# Designing an antibody Fv against a Hyphomicrobiales calcium-binding protein

The starting design is an antibody Fv that has no reliably modelled position on its target, a calcium-binding protein from Hyphomicrobiales (possibly just one domain of it). All structures and binding outcomes here are computational estimates, and none has been measured.

Target sequence: MAGGAGNDVLNGAGGADTLDGGAGADRLTSGAGNDSFKFNFGEANGDVVTDFTGAGANVGDHLDFYGYGTLATGATIQQVGTTDFYQITPDAAHGGAAAAETIEILNVFNLNTSAGSNDFILH

Starting design: VH: QVQLQQSGSEMARPGASVKLPCKASGDTSTLYEVHWVKQRHGHGPEWIGNILPEFGATNYAEKFKNKVTLTVDRSSRTVYMHLSRLTSEDSAVYYCTRNLLDIPMLYWGQGTSLTVSS VL: DILMTQTPLSLPVSLGDQASISCRSSQNLLKSDGNNYLEWYLQRPGQSPKLLIYKGSNRLSGVPDRFSGSGSGTDFTLKISRVEAEDLGIYYCFQVFERRGTFGGGTKLEIK

The two are predicted to dock like this:
Amino acid sequence: MAGGAGNDVLNGAGGADTLDGGAGADRLTSGAGNDSFKFNFGEANGDVVTDFTGAGANVGDHLDFYGYGTLATGATIQQVGTTDFYQITPDAAHGGAAAAETIEILNVFNLNTSAGSNDFILH
Amino acid sequence: QVQLQQSGSEMARPGASVKLPCKASGDTSTLYEVHWVKQRHGHGPEWIGNILPEFGATNYAEKFKNKVTLTVDRSSRTVYMHLSRLTSEDSAVYYCTRNLLDIPMLYWGQGTSLTVSS
Amino acid sequence: DILMTQTPLSLPVSLGDQASISCRSSQNLLKSDGNNYLEWYLQRPGQSPKLLIYKGSNRLSGVPDRFSGSGSGTDFTLKISRVEAEDLGIYYCFQVFERRGTFGGGTKLEIK
């Protein structure tokens, strides 16, 4: 499921879905099931994930980041202070801190942002 | 270096309101979180609340949710703490703080001493 | 709100002593990332609180290695291996587990 350009509202409903808002500040609601929220480099900034479930658990939704680099190459995802905002910083080859993007994961304060997390993959 | 500029002293009468500034300067990103801490003389610090200025998102400790409002003026990089219906119990030093990454209160302002008296 | 209980309230020491300060939270502070969201601050007279330890055991850059934080979940300890005069003051634990932070009541480290 993909939104394209512009500020989109996507609803996945039931089942296991993959949601890609595309460019712009998008609102992504996956619904029931174990869902994937897809983010391409340059397209995540301002996006809101409204119903992420299973943060910190072995089973649940997850975030898939493409084009930022990997944890091994220096890309990161980090909670902004104590908020439900998360900053994705690409590795140096993809611009580093100057190219960082921010998403909100509504009411999620326990996303596992460390290596080995079941909550995200930096591809 | 990040610096947080606060007013040194403020005076107010009971029942009034006051607006305490916290201005960020130095090497600041647009994405940071400001916390406020109250400390009455002879007492420990109390966490009041926070604001994420870029988005205006706020949180308050239960004790302060009906006393305090946090706002931001992005053009001046200034966060304001509004205190309402002042009493002598509001006389305290009020610190603003800024996070670095996931450390919520790394940078501290010098504090504003608020005195509420008739 | 998460309650933070510190003991002792006052800890008299001689310079060079070991000191141990306890902090207990009403709720588990360990997140799924493996970190305990607990901080230790020192407040010297006339100063703002200063961060010493974050995430339970990580010393902030510039903090002497005589300070160490330990514990997990609900029980945390700050140890000072050899107390120096600059270490005197009031120590506070602070939880930052979710959106609302809470300070402990404080432990005053003072000369006996």

Residues marked heavy or light belong to the antibody and are numbered sequentially along each chain. Each variant is built on, and compared with, the baseline, the best design so far.

## Light Arg99→Met

What happens when this CDR-L3 arginine becomes methionine?

Prediction: The change is predicted to be neutral, and the starting design remains the baseline. Methionine keeps a long, flexible side chain but drops the positive charge. Neither design settles into a dependable pose, so the tie says little about what this position needs.

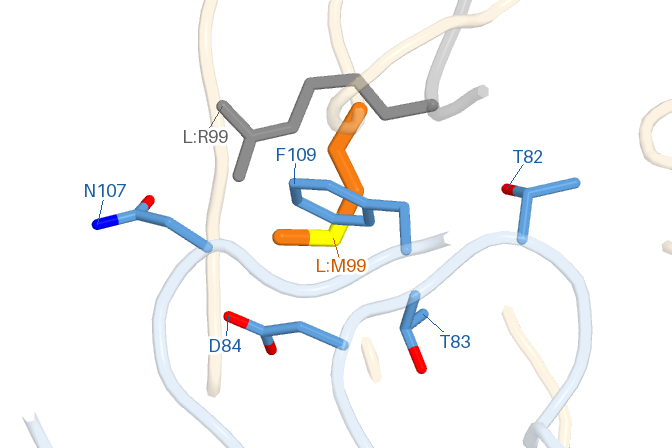
Light Arg99→Met near target Thr82, Thr83 and Phe109, with the old side chain gray, the new one orange and target residues blue. In every panel, a dashed line is a polar contact in that particular model; only those that persist from model to model count as bonds in the text.

## Light Val96→Gln

How does glutamine compare with valine at this CDR-L3 position?

Prediction: The variant ranks lower and is set aside. A compact hydrophobic side chain gives way to a longer, polar one. With the placement uncertain before and after, no contact explains the decline.

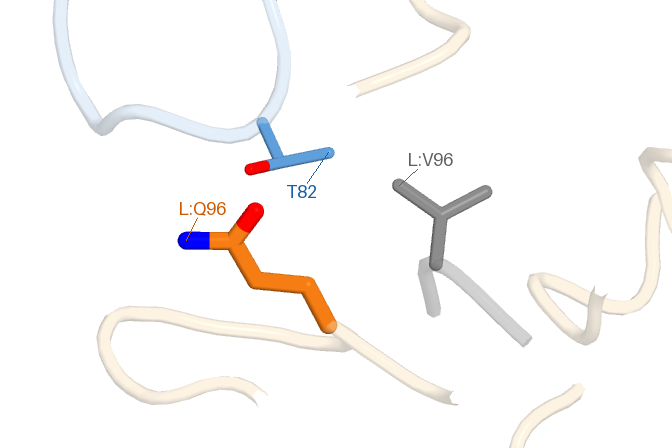
Light Val96→Gln with target Thr82.

## Heavy Leu31→Met/Asn50→His/Leu52→Tyr

What follows from methionine in CDR-H1 and two rings in CDR-H2?

Prediction: The predicted effect is negative, so the baseline stands. The changes add flexibility at heavy 31 and bulk at heavy 50 and 52. The binding arrangement stays unresolved, and the loss cannot be assigned to any one of them.

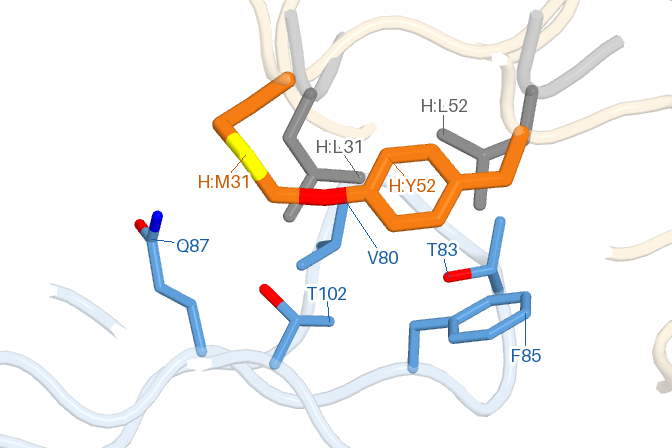
Heavy Leu31→Met and Leu52→Tyr near target Val80, Thr83 and Phe85.

## Heavy Leu52→Lys

How does a positive charge fare at this CDR-H2 position?

Prediction: Lysine is predicted to be deleterious, and leucine stays. A charge can be costly where a hydrophobic side chain would otherwise be buried, but that is conjecture here, since neither pose can be trusted.

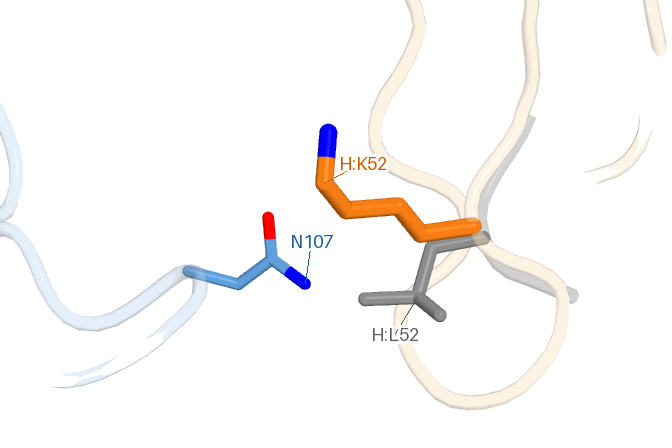
Heavy Leu52→Lys with target Asn107, the old binder overlaid on the new pose.

## Heavy Phe55→His

What does exchanging one ring for another do in CDR-H2?

Prediction: This variant ranks far higher and becomes the baseline. The antibody now takes up a well-defined pose, with heavy His55 resting against Phe85 on a target strand. Histidine keeps a flat face for packing but is smaller and more polar than phenylalanine, which may suit this spot better.

In this pose the heavy chain covers the target's Val80–Thr83 loop and neighbouring strands, while CDR-L1 reaches target Ala55 and Asn110.

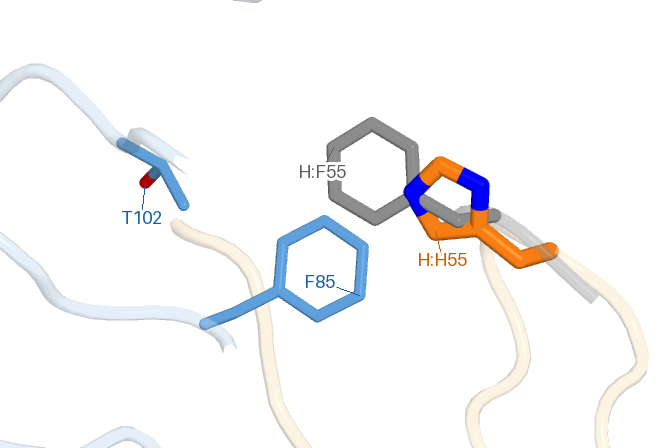
Heavy Phe55→His with target Phe85 and Thr102.

## Heavy His55→Tyr/light Lys31→Trp/light Arg99→Gln

What results from larger aromatics in CDR-H2 and CDR-L1, with glutamine in CDR-L3?

Prediction: The combination is predicted to be highly damaging and is dropped. In the baseline, heavy His55 touches target Phe85, light Lys31 lies against target Asn110, and light Arg99 contacts target Thr82 and Phe109. The variant has no dependable pose. Added bulk or the removal of positive charge from this acidic target's vicinity could be responsible, but this variant cannot separate them.

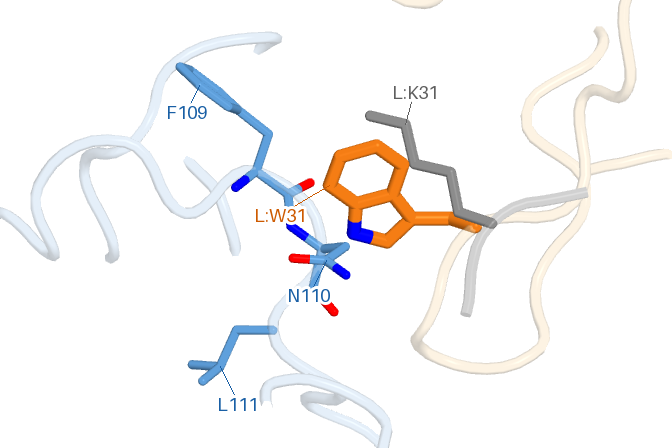
Light Lys31→Trp near target Phe109, Asn110 and Leu111, the variant overlaid on the baseline's pose.

## Heavy Asn99→Ser/heavy Leu101→Ile/light Lys31→Arg

How do conservative changes in CDR-H3 and CDR-L1 fare together?

Prediction: The variant ranks much lower, leaving the baseline in place. Beforehand, heavy Asn99 sits against target Gly81, while heavy Leu101 packs against target Gln78 and Gln87 and forms a backbone-to-backbone hydrogen bond with Gly81. Light Lys31 meets target Asn110. Afterwards the pose is uncertain. Exact shape may matter more than chemical class here, though no single change is isolated.

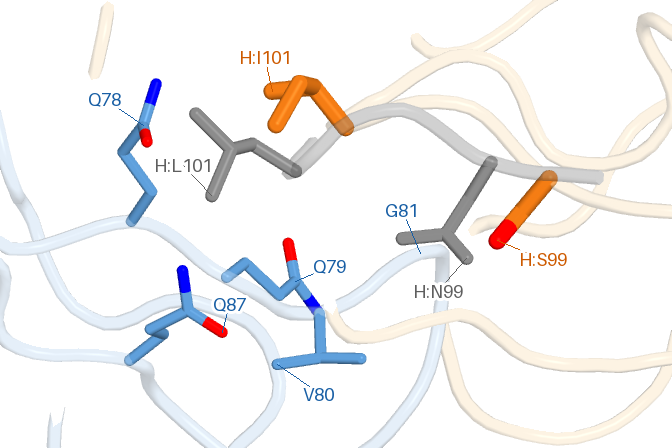
Heavy Leu101→Ile and Asn99→Ser near target Gln78, Gly81 and Gln87.

## Heavy Thr30→Glu/Leu52→Val/Pro104→His

What comes of changing a residue in each heavy-chain CDR?

Prediction: The predicted effect is strongly negative, and none of the changes is kept. Heavy Thr30 packs against target Gln87, whereas glutamate finds no stable partner. Heavy Leu52 contacts target Thr83 and Phe85, but the shorter valine only grazes Thr83. Heavy His104 retains proline's contact with target Thr82, packs against Gly81 and hydrogen-bonds to its backbone. Heavy Glu33 also gains packing against Thr82.

Meanwhile, light Lys31, Ser32 and Val96 lose contacts with target Asn110, Ala55 and Thr82, respectively. The local gains apparently cannot offset losses spread over both chains.

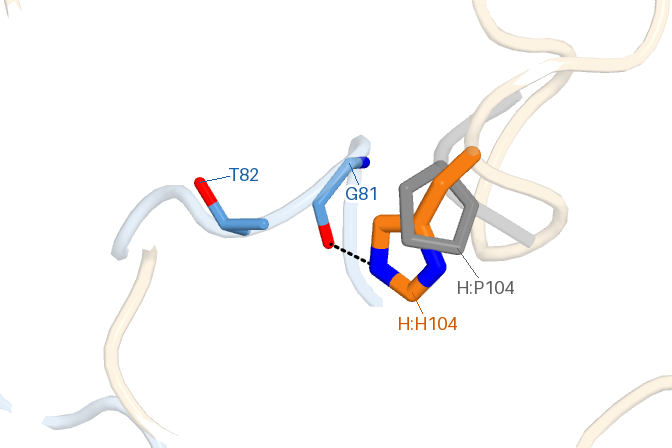
Heavy Pro104→His with target Gly81 and Thr82.

## Heavy His55→Tyr

What does tyrosine do at this CDR-H2 position on its own?

Prediction: It is predicted to be strongly deleterious, so histidine stays. Tyrosine still packs against target Phe85, yet light Lys31 loses target Asn110, and light Ser32 loses its hydrogen bonds to Asn110 and the Ala55 backbone. Both phenylalanine and tyrosine fare far worse than histidine, suggesting that a larger ring alters how the whole Fv sits.

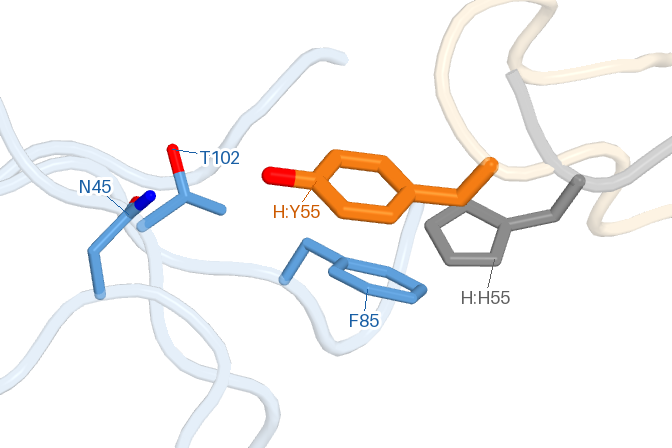
Heavy His55→Tyr with target Asn45, Phe85 and Thr102.

## Heavy Asn50→Phe

How does phenylalanine compare with this CDR-H2 asparagine?

Prediction: The variant falls far down the ranking and is discarded. Asparagine only brushes target Thr82, but with phenylalanine the pose becomes unreliable. There may be too little room for a ring beside this polar target residue.

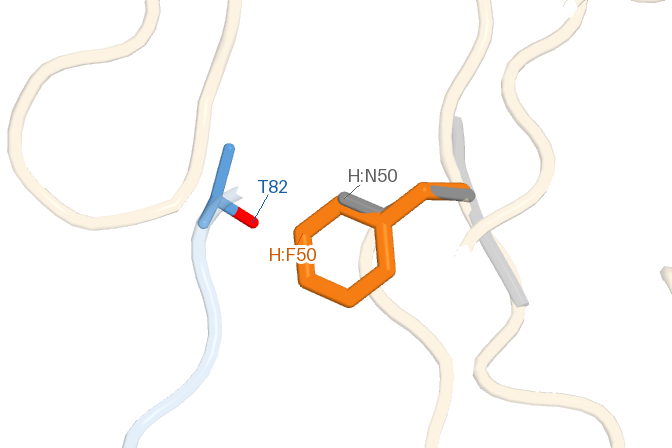
Heavy Asn50→Phe with target Thr82, the variant overlaid on the baseline's pose.

## Heavy Tyr32→His

What is the effect of a smaller ring at this CDR-H1 position?

Prediction: The change is predicted to be very damaging, and tyrosine is retained. Either ring makes only glancing contact with target Val80, so local contacts do not explain the result. Farther away, light Lys31 loses target Asn110 and light Ser32 loses its hydrogen bond to the Ala55 backbone. Tyrosine may support a loop shape that positions the rest of the antibody.

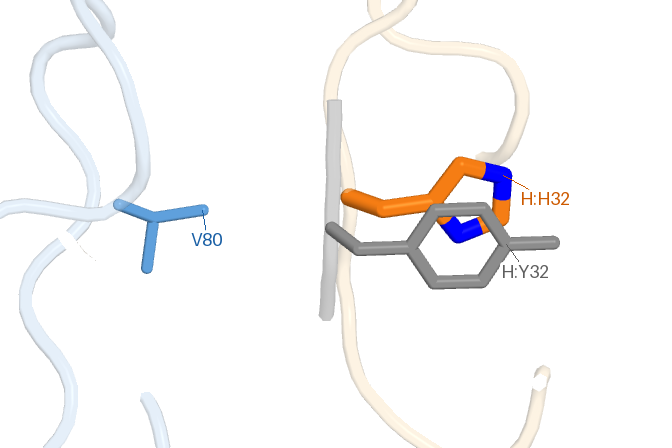
Heavy Tyr32→His with target Val80.

## Heavy Glu33→Asn

What happens with a shorter, uncharged side chain here in CDR-H1?

Prediction: Asparagine ranks far below glutamate and is not adopted. Heavy Glu33 hydrogen-bonds to both the backbone and side chain of target Thr82 and packs against Thr83. The variant lacks a settled pose, probably because asparagine has neither the reach nor the carboxylate to hold this loop in the same way.

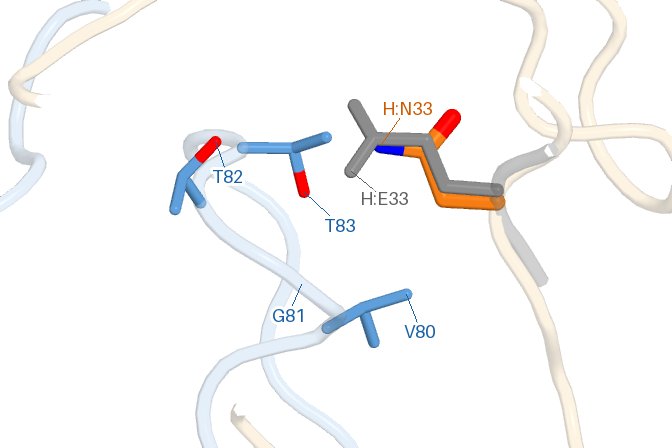
Heavy Glu33→Asn near target Thr82 and Thr83.

## Heavy Leu31→Ala

How does the design respond to alanine at this CDR-H1 position?

Prediction: A large negative effect is predicted, so the baseline is unchanged. Heavy Leu31 nestles against target Val80, Phe85 and Thr102, a largely hydrophobic patch. With alanine, no reliable pose remains. A lone methyl group likely leaves too much of that patch uncovered.

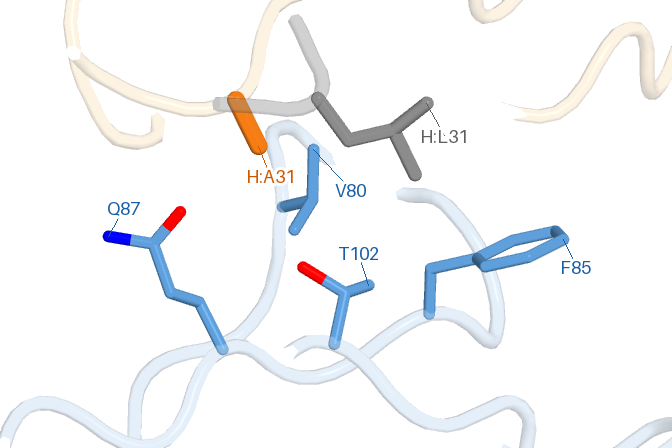
Heavy Leu31→Ala near target Val80, Phe85 and Thr102.

## Heavy Ala57→Lys/light Ser32→Asn/light Asp33→Asn

What follows from lysine in CDR-H2 and neighbouring asparagines in CDR-L1?

Prediction: The combination is predicted to be beneficial and becomes the baseline. Heavy Ala57 has no lasting target contact, while lysine forms a salt bridge with target Glu104. Light Asn32 preserves serine's hydrogen bonds to target Asn110 and the Ala55 backbone, and adds packing against Gly56. Light Asn33 keeps aspartate's contact with target Asn112, and also packs against Asn110 and hydrogen-bonds to its backbone.

The shift toward positive charge plausibly suits the acidic target, but the credit belongs to the changes as a group.

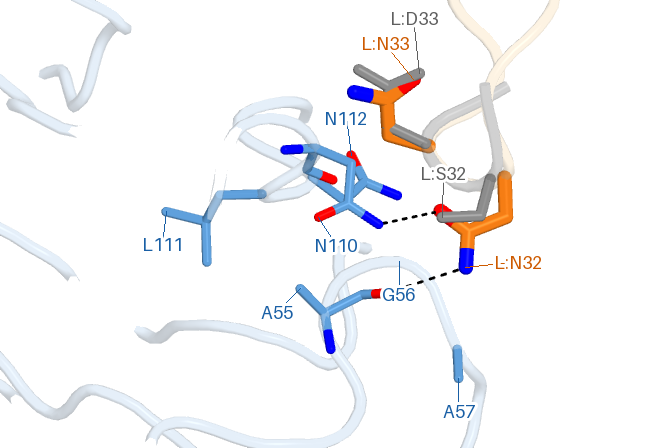
Light Ser32→Asn and Asp33→Asn near target Ala55, Gly56, Asn110 and Asn112.

## What this target wants from a binder

The best design carries heavy Phe55→His/heavy Ala57→Lys/light Ser32→Asn/light Asp33→Asn. It ranks far above the start and has a confidently modelled interface.

Final design: VH: QVQLQQSGSEMARPGASVKLPCKASGDTSTLYEVHWVKQRHGHGPEWIGNILPEHGKTNYAEKFKNKVTLTVDRSSRTVYMHLSRLTSEDSAVYYCTRNLLDIPMLYWGQGTSLTVSS VL: DILMTQTPLSLPVSLGDQASISCRSSQNLLKNNGNNYLEWYLQRPGQSPKLLIYKGSNRLSGVPDRFSGSGSGTDFTLKISRVEAEDLGIYYCFQVFERRGTFGGGTKLEIK

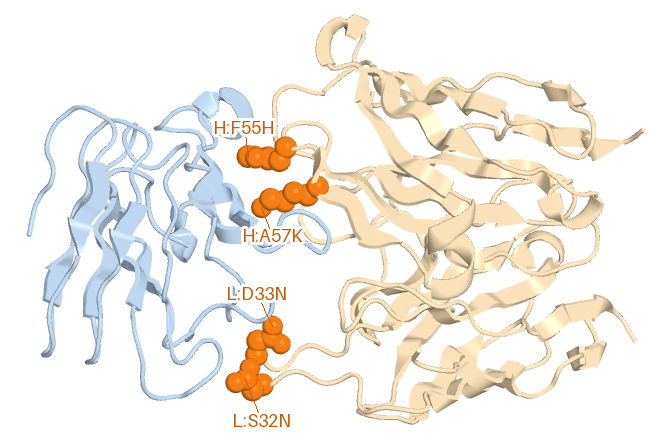
The final complex, with the target pale blue, the binder pale orange and side chains that differ from the start as orange spheres.

The predictions favor a close polar fit around target Gly81–Thr83. Heavy Glu33, heavy Asn50 and light Arg99 hydrogen-bond to Thr82, with heavy Pro104 and light Val96 packed against it. Heavy Leu101 and Asp102 pair their backbones with target Gly81 and Gln79.

Around target Phe85, they favor hydrophobic leucines at heavy 31 and 52 and the compact histidine ring at heavy 55. At the edges, the favored combination is a positive side chain at heavy 57 facing target Glu104 and neutral amides at light 32 and 33 meeting target Ala55 and Asn110.

The predictions argue against larger rings at heavy 55, phenylalanine at heavy 50, lysine at heavy 52, glutamine at light 96, and smaller side chains at heavy 31, 32 and 33. They also favor preserving CDR-L1's contacts, which disappear in several low-ranking variants changed only in the heavy chain.